The site examined here, on a DUF1801 domain-containing protein from Chitinophaga, poses a problem of mixed chemistry. Tyrosines and methionines offer nonpolar surface, but they lie among charged and polar side chains on neighbouring strands and loops. A binder must cover the former without depriving the latter of hydrogen-bonding partners.

Target sequence: MPGNINTPQAYIAQLEPARQVPFLRIWHILQQYIPKGFQEQLSYGMPGFVVPHTLYPAGYHADPKLPLPFASLAAQKNYISLYYMGFMDETVLEWFAQQWEQMTGKQPDIGKCCLRFKKTTPVPDALLAQLAAKLTPEQWIGVYEKGLGR

Starting binder, a nanobody (VHH): QVQLVESGGGSVQAGGSLRLSCAASGTTLSDYNLGWFRQAPGKEREGVAALITNDDTAYYADSVKGRFTVSLDNAKNTVYLQMNSLKPEDTALYYCAASTWPFVRVGYEKEYNYWGQGTQVTVSA

Numbering is sequential along each chain rather than by an antibody scheme. All structures, and all verdicts on whether a mutation strengthens, weakens or preserves binding, come from computation rather than measurement. Each mutant is made from the current lead, initially the starting nanobody, and compared with it.

## Mutant 1: Y108K/E111M

In the binder's CDR3, Y108 lies against target A62 and D63 and hydrogen-bonds to D63, while E111 hydrogen-bonds to target Y44 and Y60. Y108K/E111M reduces predicted target engagement relative to the current lead. K108 touches only A62, and M111 meets Y60, H61 and A62 without hydrogen bonding. The binder also repositions, and CDR2 loses bonds to target G111, R116 and Q76. Lost polar contacts are a plausible cause, but the two mutations cannot be separated.

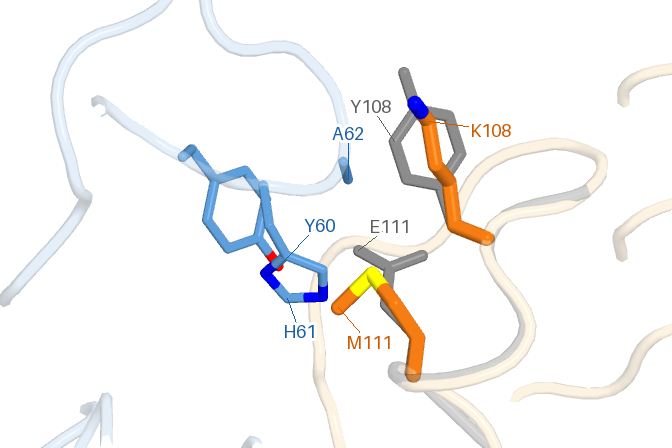
Y108K/E111M near target Y60, H61 and A62, with the old binder overlaid on the new pose, old side chains gray, new ones orange and target residues blue. Dashes in these pictures mark polar contacts in a single prediction; a bond that most other predictions lack is treated as absent in the text.

## Mutant 2: E111D

E111D shortens the acid that bonds to target Y44 and Y60 and rests against Y60 and A62. The change decreases the binder's predicted affinity. D111 only grazes A62, and both hydrogen bonds disappear. Since the charge is unchanged, reach appears to matter here.

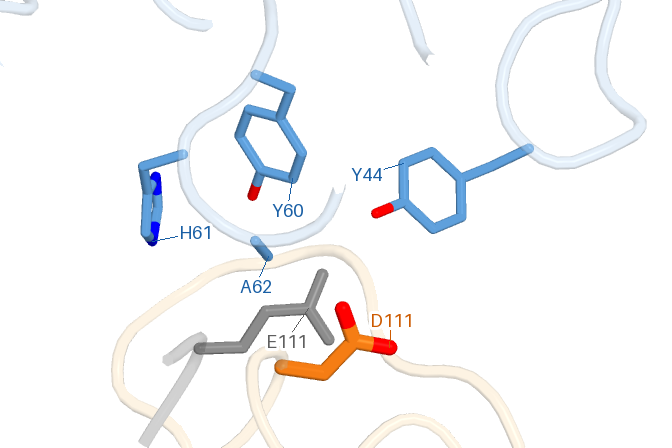
E111D with target Y44, Y60, H61 and A62.

## Mutant 3: W101G

W101G removes a CDR3 indole that hydrogen-bonds to target H61 and contacts H61, M88, Y144 and L148. For modelled binding, the mutation is strongly detrimental. No reliable bound arrangement emerges, so new contacts cannot be assigned. Glycine probably both strips away nonpolar contact and loosens the loop.

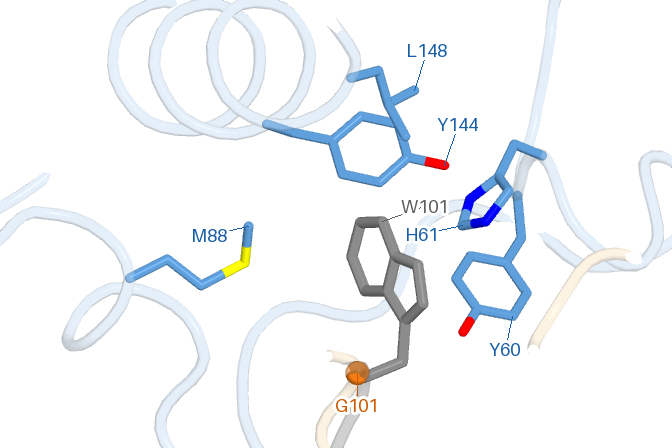
W101G with target Y60, H61, M88, Y144 and L148.

## Mutant 4: P102S

P102S replaces the CDR3 proline that sits against target M85 and C113. Predicted affinity falls sharply. The mutant cannot be placed on the target with confidence. Proline likely supplies both a constrained backbone and a compact nonpolar surface, and serine offers neither.

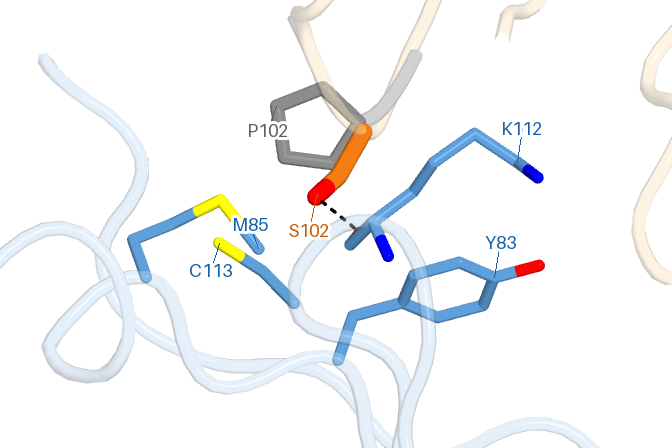
P102S with target Y83, M85, K112 and C113.

## Mutant 5: Y108H

Y108H puts a smaller ring in place of the tyrosine that covers target A62 and bonds to D63. The mutant is predicted to match the current lead and is not retained. H108 still touches D63 but loses the hydrogen bond and the A62 contact, suggesting that neither is essential.

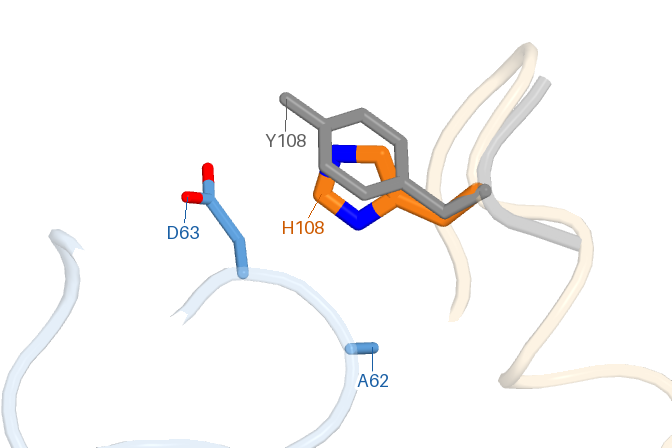
Y108H with target A62 and D63.

## Mutant 6: K110Q

K110Q neutralizes a CDR3 lysine that contacts target A62 and bonds through its backbone to H61. Modelled engagement is reduced relative to the current lead. Q110 keeps the backbone bond but leans on H61 instead of A62, and CDR2 loses bonds to target G111 and Q76. Those distant changes, or the lost charge near target D63, may contribute, but the local contacts give no clear explanation.

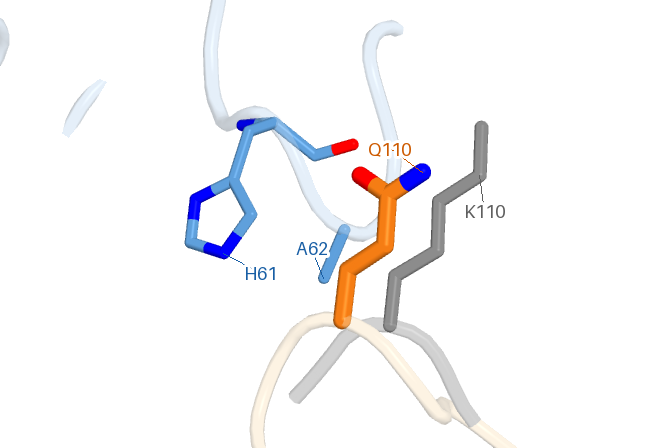
K110Q with target H61 and A62.

## Mutant 7: N54D

In CDR2, N54 hydrogen-bonds to target K112 and the G111 backbone, touches C114, and bonds through its own backbone to R116. N54D increases the binder's computed affinity and becomes the current lead. D54 forms a salt bridge with K112 and a hydrogen bond to its backbone, while keeping the R116 bond. Neighbouring binder D55 trades its bond to target Q76 for contact with Y83, C114 and R116. The gain probably comes from placing a negative charge between two basic residues with almost no change in shape.

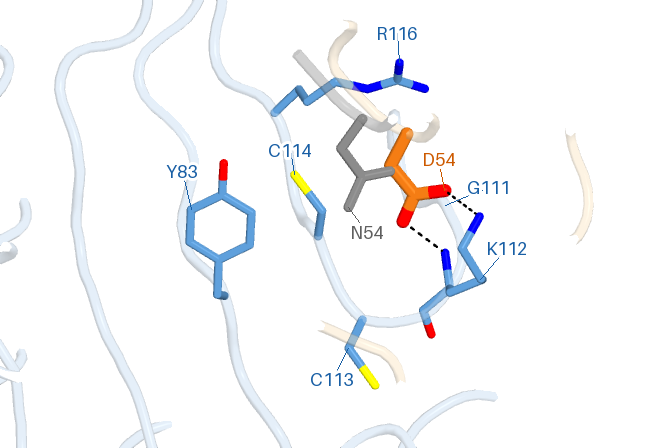
N54D with target G111, K112, C113, C114 and R116.

## Mutant 8: T53Q/R105Y

Binder T53, in CDR2, hydrogen-bonds to target K112, and R105, in CDR3, rests against target Y44. As far as predicted binding goes, T53Q/R105Y is detrimental. Y105 still meets Y44, but Q53 finds no lasting partner, and K112 also loses its salt bridge with binder D54 and its bond to the binder's S30 backbone. Disruption around K112 is the likely cost, although this pair does not isolate either mutation.

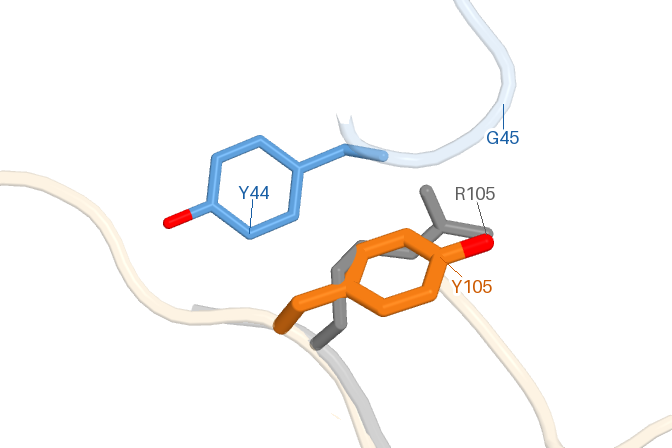
R105Y, from the T53Q/R105Y mutant, with target Y44 and G45.

## Mutant 9: F103L

F103L exchanges the CDR3 ring lying against target Y44, M46 and Y83 for a branched aliphatic side chain. Predicted affinity goes up, and the mutation is carried forward. L103 keeps those partners and adds M85. In CDR2, D54 gains a salt bridge with target R116, and D55 returns to Q76. Leucine seems to fit this hydrophobic patch better, perhaps letting CDR2 settle more favorably as well.

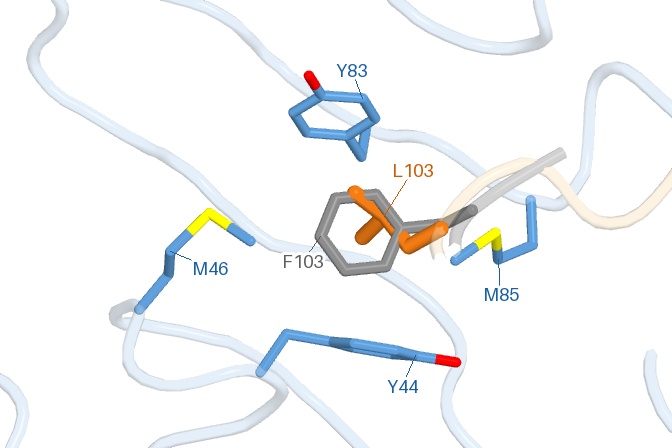
F103L with target Y44, M46, Y83 and M85.

## Mutant 10: L103Y

L103Y restores a ring, now with a hydroxyl, where leucine contacts target Y44, M46, Y83 and M85. The mutant is expected to underperform the current lead. Y103 retains only Y44, the binder sits differently, and D54 loses contact with target G111 and the K112 backbone. The patch is probably too confined for this longer, more polar side chain.

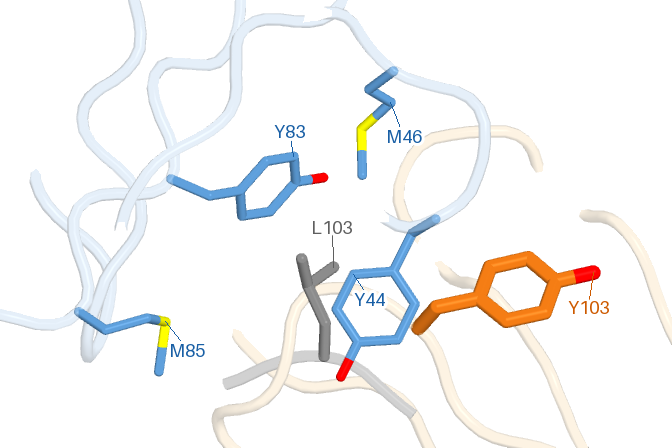
L103Y with target Y44, M46, Y83 and M85.

## Mutant 11: R105Y

R105Y now appears alone, replacing an arginine that in the current lead both touches and hydrogen-bonds to target Y44. Predicted engagement is comparable, and R105 stays. Y105 bonds to the Y44 backbone and extends to Y60 and L66, but binder D54 loses its bridge to target R116 and D55 leaves Q76. Gains and losses may cancel. This tolerance points to T53Q as the liability in mutant 8, though the lead has since changed.

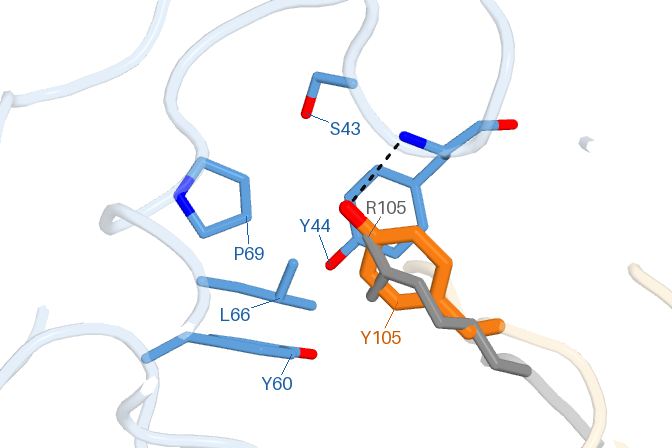
R105Y with target Y44, Y60 and L66.

## Mutant 12: P102Q

P102Q substitutes a long, flexible amide for the proline against target M85 and C113. The change lowers modelled affinity. Q102 keeps both contacts and reaches M88, yet bonds to target K112, R116 and Q76 are lost elsewhere. As with serine, the missing backbone constraint is a likely cause, and glutamine's extra contact may explain its milder penalty.

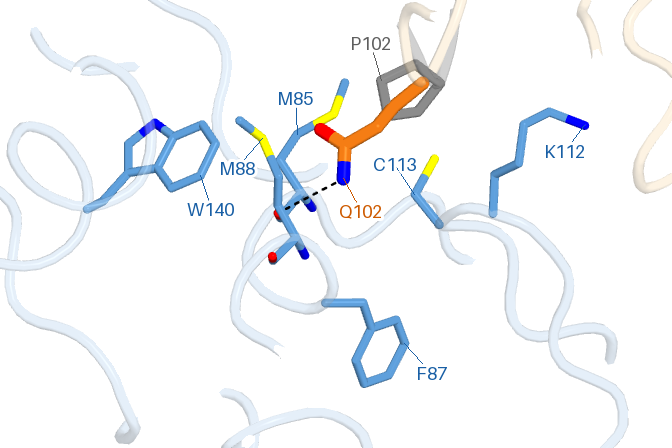
P102Q with target M85, M88, K112 and C113.

## Mutant 13: R105D

R105D reverses the charge of the residue that lies against and bonds to target Y44. For computed binding, the mutation is detrimental. D105 touches Y44 without a hydrogen bond, and binder Y108 loses its bond to target D63. Since neutral tyrosine is tolerated, positive charge seems dispensable, and aspartate's short reach or negative charge is the more likely problem.

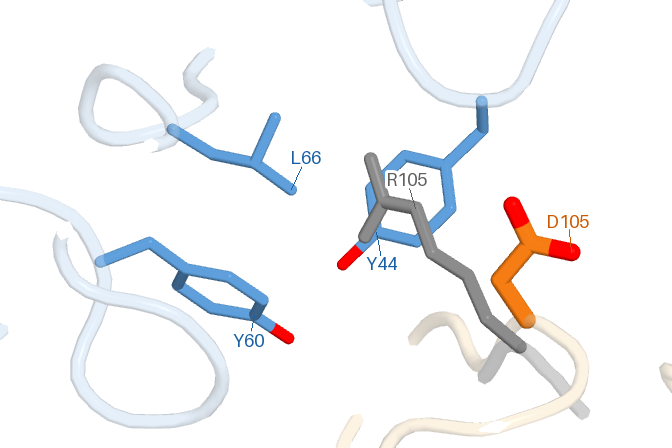
R105D with target Y44, Y60 and L66.

## Mutant 14: W101L/Y108L

In the current lead, binder W101 hydrogen-bonds to target Y44 and Y60 and contacts Y60, H61, M88 and Y144. Y108 meets target A62, D63 and L66 and bonds to D63. Predicted affinity for W101L/Y108L rises, making it the current lead. L101 touches only H61, and L108 keeps A62 and D63, while binder R105 picks up target L66 and D55 picks up Y83. The contacts do not readily explain the gain, and neither mutation can be credited alone. Given the glycine result, position 101 may need some nonpolar bulk without needing an indole.

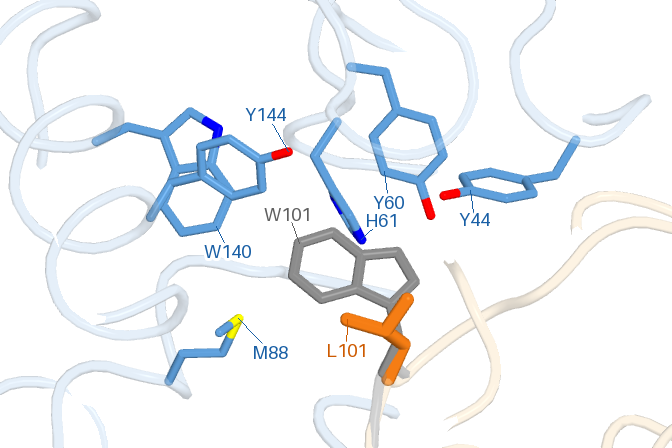
W101L, from the W101L/Y108L mutant, with target Y44, Y60, H61, M88 and Y144.

## Mutant 15: L103M

L103M places an unbranched side chain where leucine meets target Y44, M46, Y83 and M85. The mutant is predicted to fall behind the current lead. M103 loses M46, and CDR2 gives up the R116 salt bridge and the Q76 bond. Together with the aromatic variants, this suggests that leucine's compact shape matters beyond hydrophobicity alone.

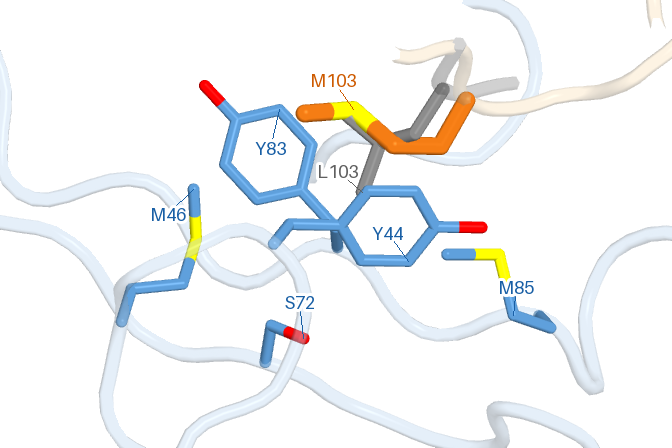
L103M with target Y44, M46, Y83 and M85.

## Mutant 16: T53F/P102Q

T53F/P102Q replaces both the threonine bonded to target K112 and the proline against target M85 and C113. Modelled engagement is greatly reduced. Q102 again adds M88, but F53 makes no stable contact, and K112 loses its links to binder S30 and D54, as in mutant 8. P102Q alone costs less on an earlier lead, so T53F probably adds to the penalty.

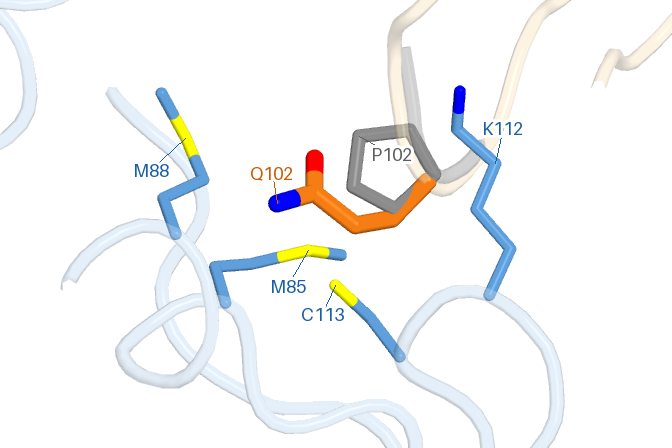
P102Q, from the T53F/P102Q mutant, with target M85, M88, K112 and C113.

## Mutant 17: S30A

S30A removes the hydroxyl from a CDR1 residue whose backbone hydrogen-bonds to target K112. The change leaves predicted affinity essentially unaltered and is not retained. A30 makes the same bond, as expected for a main-chain interaction.

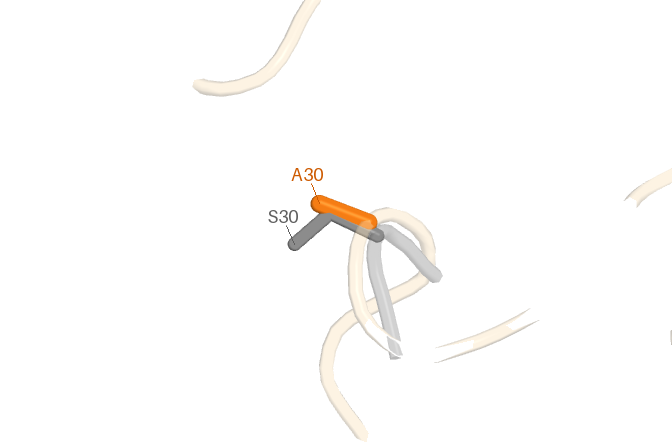
S30A, with no target residue close enough to be drawn.

## Final design and site preferences

The best design is mutant 14, which carries N54D/W101L/F103L/Y108L. It has a confidently modelled interface and is predicted to bind far better than the starting nanobody.

Final sequence: QVQLVESGGGSVQAGGSLRLSCAASGTTLSDYNLGWFRQAPGKEREGVAALITDDDTAYYADSVKGRFTVSLDNAKNTVYLQMNSLKPEDTALYYCAASTLPLVRVGLEKEYNYWGQGTQVTVSA

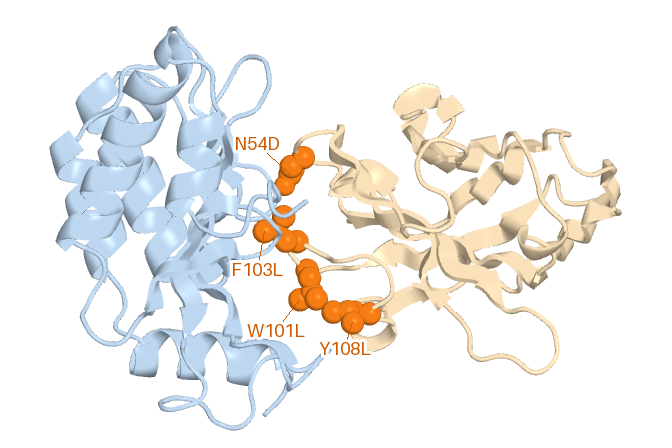
The whole final complex, with the target pale blue, the binder pale orange and side chains that differ from the start as orange spheres.

The predictions favor a polar CDR2 facing the target's basic residues. Binder D54 bridges target K112 and R116, while T53 and the S30 backbone also hold K112. D55, never varied, hydrogen-bonds to target Q76, Y79, S81 and Y83. Larger residues at position 53 appear unfavorable, although they occur only in double mutants.

In CDR3, the predictions favor compact nonpolar side chains: proline at 102 against target M85 and C113, and leucine at 103 among Y44, M46, Y83 and M85. Leucines at 101 and 108 are favored as a pair. Along the target's Y60–D63 loop, lysine is preferred at binder position 110, and glutamate at 111, where it is long enough to bond to Y60. Position 105 accepts arginine or tyrosine against target Y44. The modelled outcomes argue against glycine at 101, serine or glutamine at 102, aromatic rings or methionine at 103, glutamine at 110, and aspartate at 105 or 111.